# A minibinder against a limonene-1,2-epoxide hydrolase family protein

A tyrosine on one of the target's strands lay where the starting binder's helix and sheet came together, offering an aromatic ring for packing and a hydroxyl for hydrogen bonding. The target was a limonene-1,2-epoxide hydrolase family protein from Streptomyces, and all replacements were made in a 66-residue minibinder. Structures and outcomes alike were computed rather than measured, with each change in binding reflecting how a structure prediction model rated that variant's interface.

Target sequence: MSSGEQVVEAFFAALTRMDADELAGCFAPDGVYHSIPLEPVVGREAIRDHFAAFLGRFSSLGVTVHRQVAGPSGELVFNERVDSVRLRTGRSVDIPVVGVFEMHDGQITAWRDYFDLGAVQGD

Starting binder: EKKIISKKELLKLMKEIKEKMEKNGFSSLVGLFITEDGILVFEFEKNEIHIKMIDDNRFLVYTKEK

Modelled complex:
Amino acid sequence: MSSGEQVVEAFFAALTRMDADELAGCFAPDGVYHSIPLEPVVGREAIRDHFAAFLGRFSSLGVTVHRQVAGPSGELVFNERVDSVRLRTGRSVDIPVVGVFEMHDGQITAWRDYFDLGAVQGD
Amino acid sequence: EKKIISKKELLKLMKEIKEKMEKNGFSSLVGLFITEDGILVFEFEKNEIHIKMIDDNRFLVYTKEK
Repeated sequence: MSSGEQVVEAFFAALTRMDADELAGCFAPDGVYHSIPLEPVVGREAIRDHFAAFLGRFSSLGVTVHRQVAGPSGELVFNERVDSVRLRTGRSVDIPVVGVFEMHDGQITAWRDYFDLGAVQGD
Repeated sequence: EKKIISKKELLKLMKEIKEKMEKNGFSSLVGLFITEDGILVFEFEKNEIHIKMIDDNRFLVYTKEK
């Protein structure tokens, strides 16, 4: 497993724990999170605040990675996964996602997710 | 037509794909996956965009018509 894949694995573990401080800590100070169709969130502190608010909607979150591709340096990772969330209302949703992670020096500089928004809004 | 593009050109393409999805709605994207051979595929109603990472700075990109 490449160093970039290890960073992404640690990031998904933090995501599963729903820990906004841990998640933000995986990013470089000027890192970017961009989930379609939202506006990009720029900077570690803004990312932390975003995840704290976003994750508050869920009682649990799981990540199942189906396929992952990494460049030789580990600075670029693509993955295909399913994010399984349980809403605080008790409903469960499985969200198929493709993610693109850019990394430098063991920190995420950009994370972009692509997914069908209909799978989420169907609530 | 296949072509090899740089990381900078790939990231511009990824932004253009997001803009296309936002402009046309998410229903324009009918599939999104990585093949067993590690090819990232954005599947739209009439075509597919395929992206294969060769190394950190070289990406094979092509469009496949339906």

## Candidate 1

Phe33→Trp and Asp56→Glu were predicted to be harmless together. On strand 2, either ring only grazed target Glu80 and Val98. The longer loop residue Glu56 kept the hydrogen bonding to target Ser73 and reached the backbone of Gly74 and Glu75, without net benefit. The starting design remained the baseline.

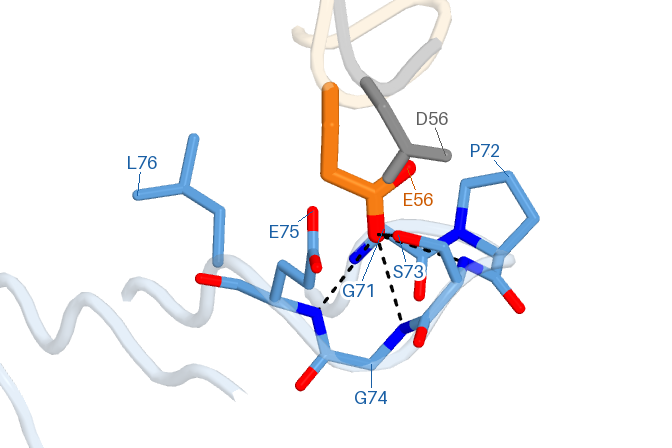
Asp56→Glu beside target Gly71 through Leu76, with the old side chain gray, the new one orange and target residues blue. Throughout, dashed lines are the polar contacts of just the one model drawn; a bond that most other predictions lack is treated as absent in the text.

## Candidate 2

Lys18→Trp with Phe26→Pro was predicted to be harmful and was dropped. On helix 1, tryptophan lay against target His34 and Ile36, as lysine had. In the following loop, Phe26 had covered target Ile36, Pro37 and Leu117, whereas proline merely brushed Asp116 and Leu117. Losing that hydrophobic cover was the likelier cause.

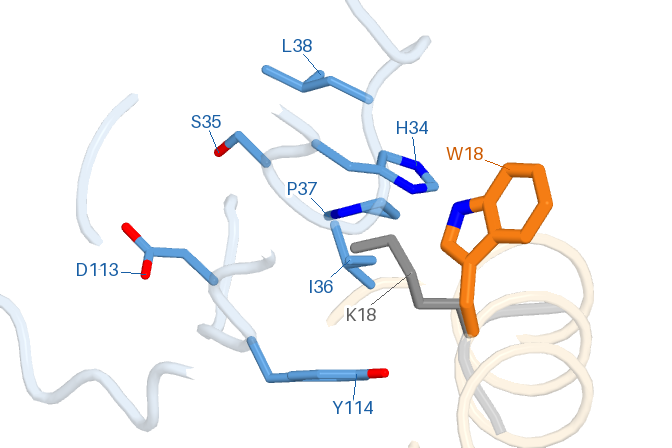
Lys18→Trp near target His34, Ile36 and Tyr114.

## Candidate 3

The prediction for Leu40→Val and Asp56→Asn was strongly harmful. On strand 3, the shorter valine kept target Phe78 but lost Val98. Asn56 met target Pro72 and still hydrogen-bonded to Ser73, though no longer to its backbone, while binder Asp55 slipped off Pro72. Either replacement could have been responsible, and neither was kept.

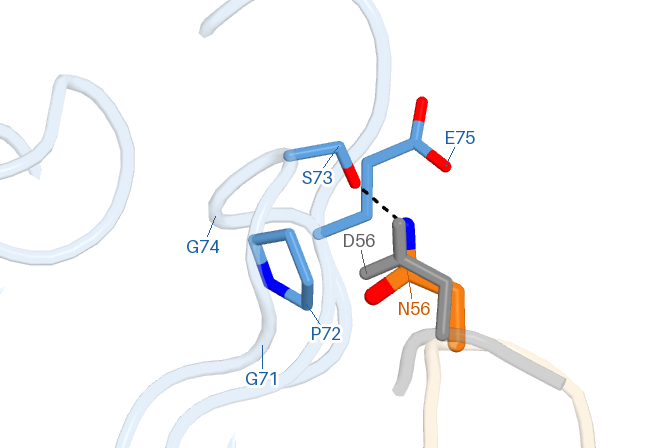
Asp56→Asn beside target Gly71 through Glu75.

## Candidate 4

Glu36→Tyr and Leu40→Phe were predicted to be very harmful and were discarded. The loop residue Glu36 had formed a salt bridge with target Arg67, and Leu40 had rested on target Phe78 and Val98. The variant could not be placed reliably, so lost charge pairing and crowding by the new rings remained conjectures.

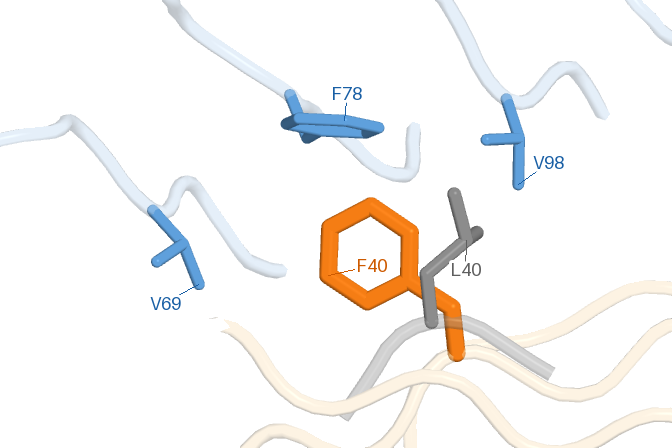
Leu40→Phe with target Val69, Phe78 and Val98.

## Candidate 5

Met14→Leu, Lys20→Phe and Leu32→Val were predicted to be helpful, and all entered the baseline. On helix 1, Leu14 shifted its packing from target Tyr114 to Val100 while keeping its backbone hydrogen bond to Tyr114. On strand 2, Val32 retained target Val98 and Tyr114 and added Asp116. Position 20 made no lasting contact in either form, and binder Lys7 gained a salt bridge with target Glu75. A closer hydrophobic fit and valine's preference for strands may both have contributed.

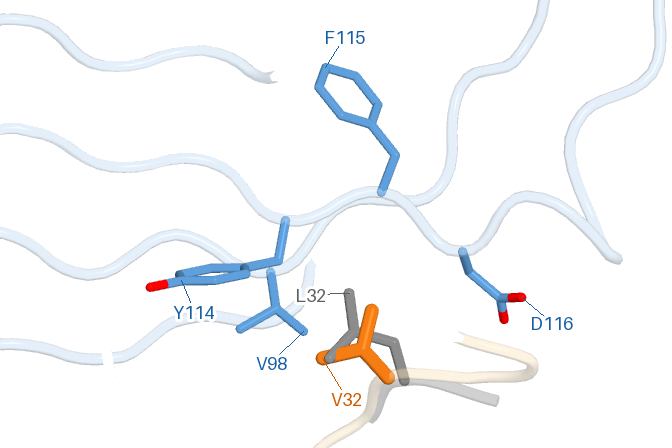
Leu32→Val with target Val98, Tyr114, Phe115 and Asp116.

## Candidate 6

Combining Lys7→Thr with Phe26→Ile was predicted to be harmful, so the baseline stood. Threonine gave up the helix's salt bridge to target Glu75 and scarcely reached Leu76. Ile26 kept target Ile36 but exchanged Pro37 and Leu117 for Phe115, and binder Met53 lost target Leu76. The missing charge and the altered packing could not be separated as causes.

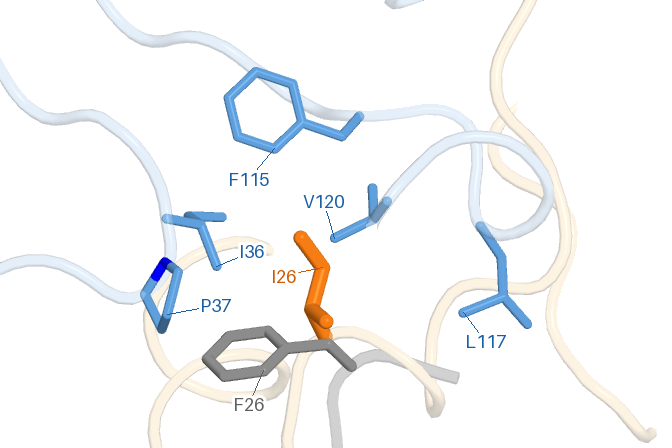
Phe26→Ile among target Ile36, Pro37, Phe115 and Leu117.

## Candidate 7

Phe26→Ile, Val32→Trp and Phe33→Arg were predicted to be harmless overall and were not adopted. Trp32 kept valine's partners, added target Val97 and Phe115, and hydrogen-bonded to the backbone of Pro96 and Tyr114. Ile26 held only target Pro37, and Arg33 stayed as peripheral as phenylalanine. Binder Lys7 lost its salt bridge, and Met53 lost target Val69. Gains around the tryptophan may have offset these losses.

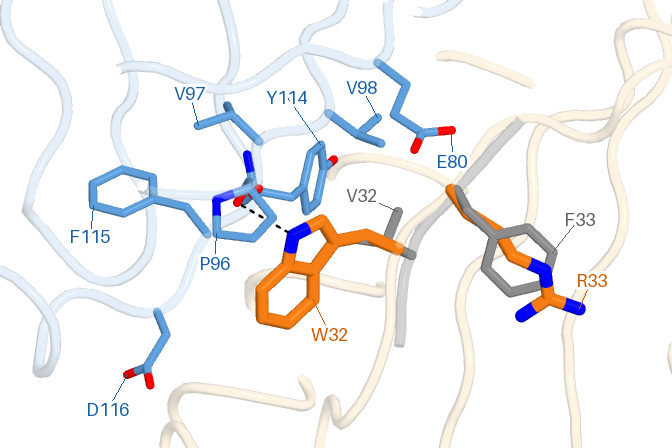
Val32→Trp and Phe33→Arg with target Glu80, Pro96, Val98 and Tyr114.

## Candidate 8

Leu11→Tyr, Gly31→Ala and Leu40→Val were predicted to be harmful and were set aside. Before and after, helix position 11 lay on target Glu102, strand position 31 skimmed target Asp116, and position 40 met target Phe78. These contacts did not explain the result, although valine at position 40 had also featured in candidate 3.

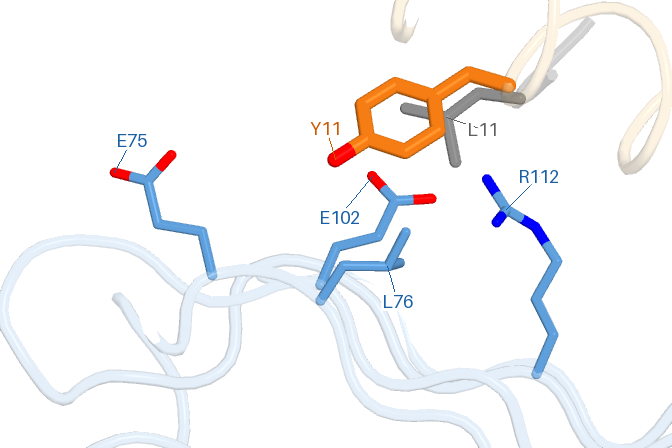
Leu11→Tyr near target Leu76, Glu102 and Arg112.

## Candidate 9

Leu10→Phe and Glu22→Lys, both on helix 1, were predicted to be helpful and were carried forward. Leucine had reached target Phe78, while the larger ring spanned both Leu76 and Phe78. Glu22 had lacked a steady partner, but lysine formed a salt bridge with target Glu39. Broader hydrophobic cover and a complementary charge were both plausible contributors.

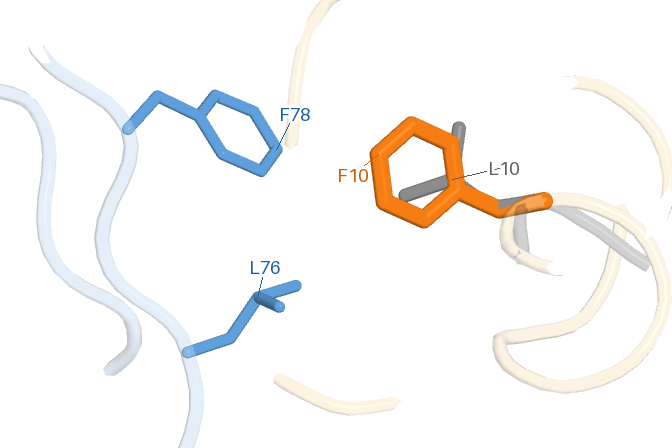
Leu10→Phe with target Leu76 and Phe78.

## Candidate 10

The pair Lys18→Tyr and Val30→Lys was predicted to be helpful and joined the baseline. By then Lys18 had lain against target His34, Ile36, Arg112 and Tyr114, with a hydrogen bond to the His34 backbone. Tyrosine kept only the packing on His34 and Ile36. On strand 2, Lys30 grazed target Asp116, where valine had made no stable contact. The contacts alone did not explain the gain; moving positive charge away from target Arg112 and toward Asp116 may have mattered.

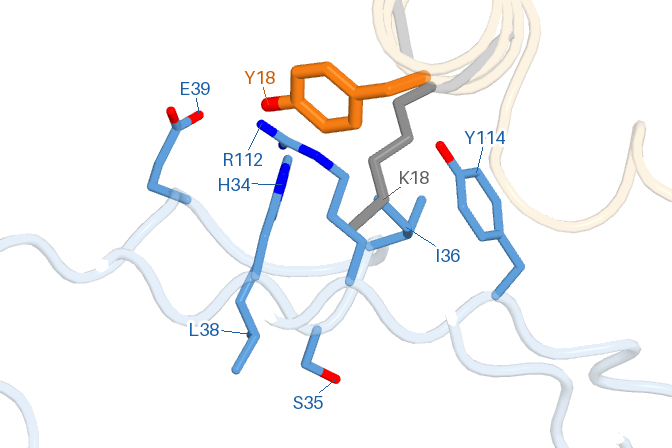
Lys18→Tyr near target His34, Ile36, Arg112 and Tyr114.

## Candidate 11

Leu29→Asp with Phe33→Val was predicted to be severely harmful and was rejected. The loop residue Leu29 had lightly touched target Tyr114 and Phe115, whereas aspartate found no steady partner. Position 33 remained marginal, and binder Tyr18 gained a hydrogen bond to the backbone of target Leu38. Such small changes left the penalty unexplained, though the new charge might have disturbed the binder's own fold.

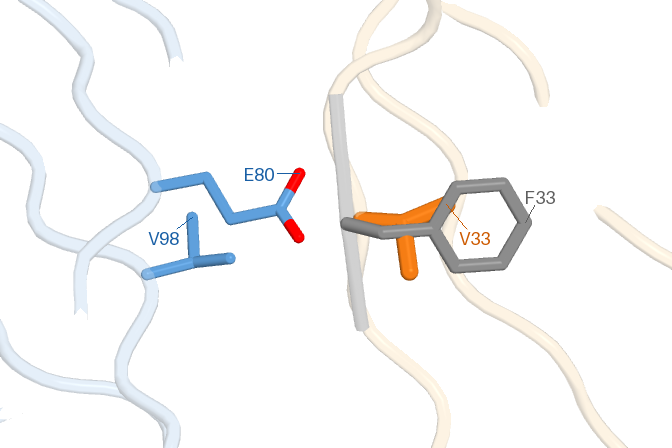
Phe33→Val with target Glu80 and Val98.

## Candidate 12

Phe26→Asp and Asp56→Glu were predicted to be highly harmful, leaving the baseline unchanged. Phe26 had covered target Ile36 and Pro37, and Asp56 had hydrogen-bonded to target Ser73, but the variant gave no trustworthy arrangement. Since Glu56 had been tolerated in candidate 1, suspicion fell on placing a carboxylate against the hydrophobic patch opposite position 26.

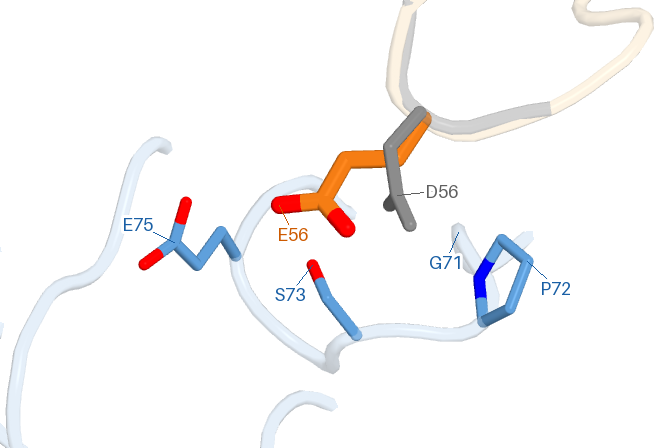
Asp56→Glu near target Pro72, Ser73 and Glu75, with the variant laid onto the earlier design's pose.

## Candidate 13

The predicted effect of Tyr18→Trp and Asp55→Ser was neutral, and neither was retained. Tryptophan kept target His34 and Ile36, added Glu39 and Pro40, and hydrogen-bonded to the Ile36 backbone. On strand 4, position 55 still only skimmed target Pro72. Binder Lys7 lost its salt bridge, while Lys15 moved away from target Arg112. Tolerance of Trp18 here strengthened the case against proline in candidate 2.

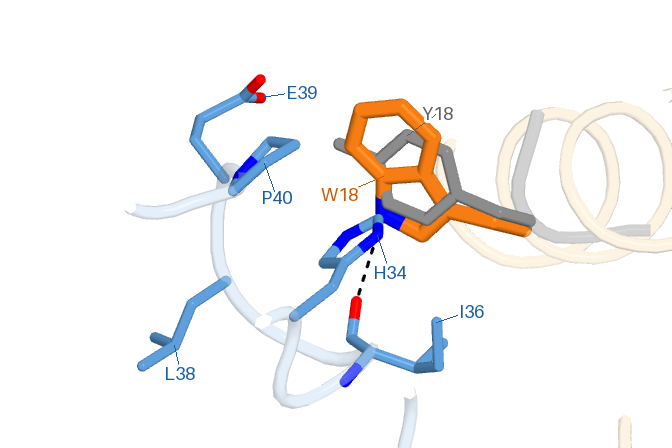
Tyr18→Trp with target His34, Ile36, Glu39 and Pro40.

## Candidate 14

Leu14→Tyr and Lys15→Arg were predicted to be very harmful and were dropped. Tyr14 kept target Val100 and Tyr114 and added Phe78, but its hydrogen bond to Tyr114 no longer came from the binder's backbone. Lys15 had sat near target Arg112, whereas arginine brushed Leu76 and Glu102. Binder Phe10 lost target Leu76, and Leu40 gained target Val98. The bulky tyrosine may have forced the helix into a poorer fit.

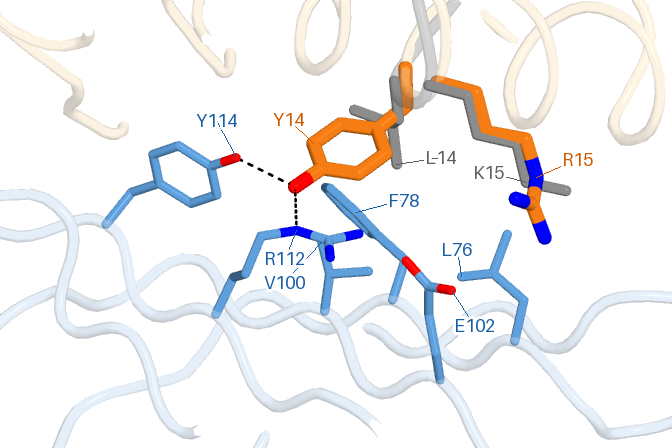
Leu14→Tyr and Lys15→Arg near target Phe78, Val100, Arg112 and Tyr114, with the old binder laid onto the new pose.

## Candidate 15

Together, Gly31→His, Phe33→Lys and Met53→Phe were predicted to be strongly harmful, and none was kept. Positions 31 and 33 lost their faint contacts. On strand 4, Met53 had nestled among target Val69, Ala70, Gly71, Leu76 and Phe78, while phenylalanine met only Arg67 and Phe78. The salt bridges of binder Lys22 and Glu36 also disappeared. A rigid ring may have been unable to follow the surface that flexible methionine fitted.

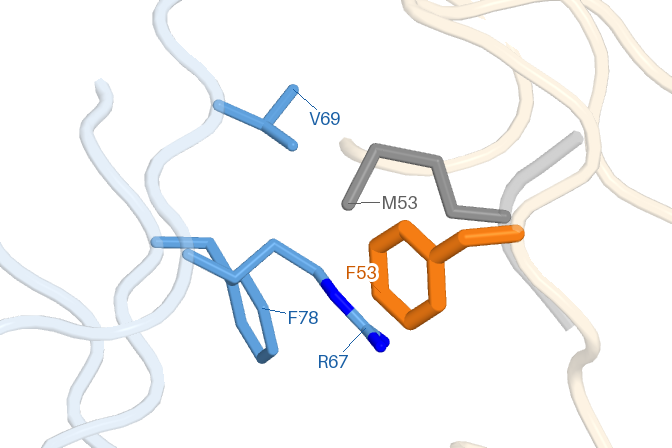
Met53→Phe with target Arg67, Val69 and Phe78, with the old binder laid onto the new pose.

## Candidate 16

Lys7→Leu with Lys15→Asp was predicted to be harmless, and the baseline stayed. Asp15 turned a like-charge encounter with target Arg112 into a salt bridge, but Leu7 surrendered the bridge to target Glu75 and hardly reached Leu76. Binder Leu14 traded target Val100 and its hydrogen bond to Tyr114 for packing against Arg112, and binder Asp55 regained target Pro72. The gains and losses apparently cancelled.

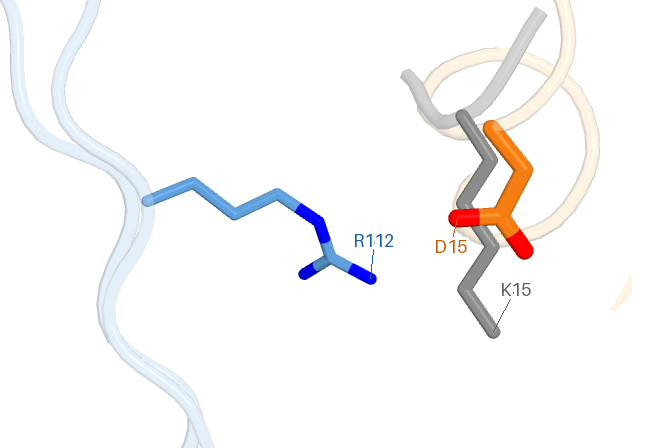
Lys15→Asp beside target Arg112.

## Candidate 17

Leu11→Arg, Phe33→Met and Asp56→Ala were predicted to be harmful and were discarded. Arg11 added a salt bridge to the existing packing on target Glu102, and Met33 remained peripheral. Ala56 lost the hydrogen bonds to target Ser73 and only grazed that loop. Binder Phe10 gained target Val100, while Met53 lost target Ala70. Losing the polar anchor probably outweighed the new charge pair.

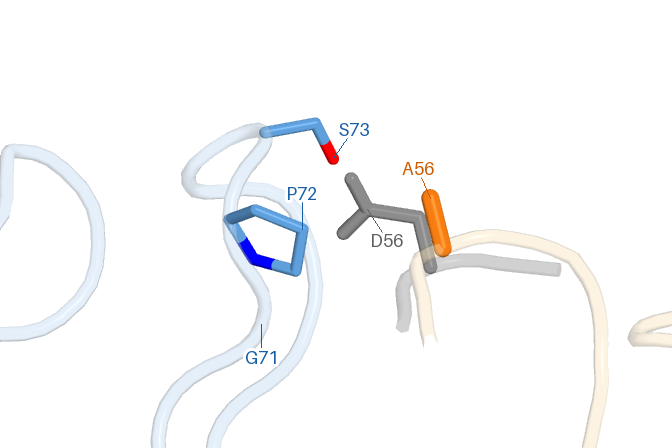
Asp56→Ala beside target Gly71, Pro72 and Ser73.

## Candidate 18

Ile34→Glu and Asp55→Trp were predicted to be severely harmful and were rejected. On strand 2, Ile34 had lain against target Arg67, Phe78, Asn79 and Glu80, its backbone hydrogen-bonding to Arg67 and Glu80. Asp55 had scarcely met target Pro72. No dependable complex emerged, so the cause was uncertain: glutamate may have buried a charge beside target Glu80, or tryptophan may have crowded the target's loop.

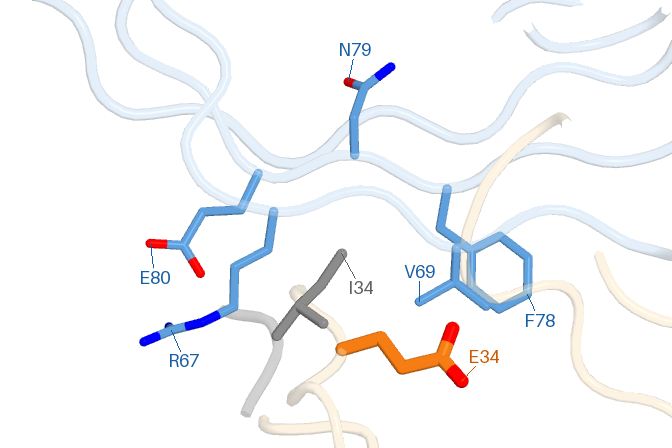
Ile34→Glu near target Arg67, Phe78, Asn79 and Glu80, with the variant laid onto the earlier design's pose.

## The resulting design

Candidate 10 was the best overall, with predicted binding far better than that of the start. It carried Leu10→Phe, Met14→Leu, Lys18→Tyr, Lys20→Phe, Glu22→Lys, Val30→Lys and Leu32→Val.

Final binder: EKKIISKKEFLKLLKEIYEFMKKNGFSSLKGVFITEDGILVFEFEKNEIHIKMIDDNRFLVYTKEK

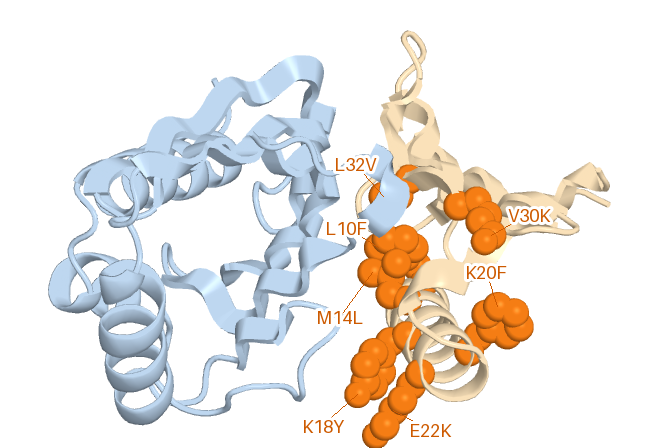
The whole final complex, with the target pale blue, the binder pale orange and side chains that differ from the start as orange spheres.

## What this target wanted from a binder

The predictions favored hydrophobic cover over target Leu76, Phe78, Val98, Val100 and Tyr114. The binder supplied it with an aromatic residue at position 10, branched aliphatic residues at 14, 32, 34 and 40, and flexible methionine at 53, supported by the unchanged Phe42 and Phe59. Aromatic residues at binder positions 18 and 26 suited the patch formed by target His34, Ile36 and Pro37.

Around that core, the favored design paired binder Lys7 with target Glu75, binder Lys22 with target Glu39, and binder Glu36 with target Arg67. An acidic side chain at binder position 56 hydrogen-bonded to target Ser73.

Because replacements always came in groups, individual preferences remained inferences. Tryptophan was tolerated at binder positions 18 and 32, but its extra contacts came with no net predicted gain. The predictions argued against acidic residues at 26, 29 and 34, aromatic rings at 14, 40 and 53, proline at 26, a shorter side chain at 40, and removing the carboxylate at 56.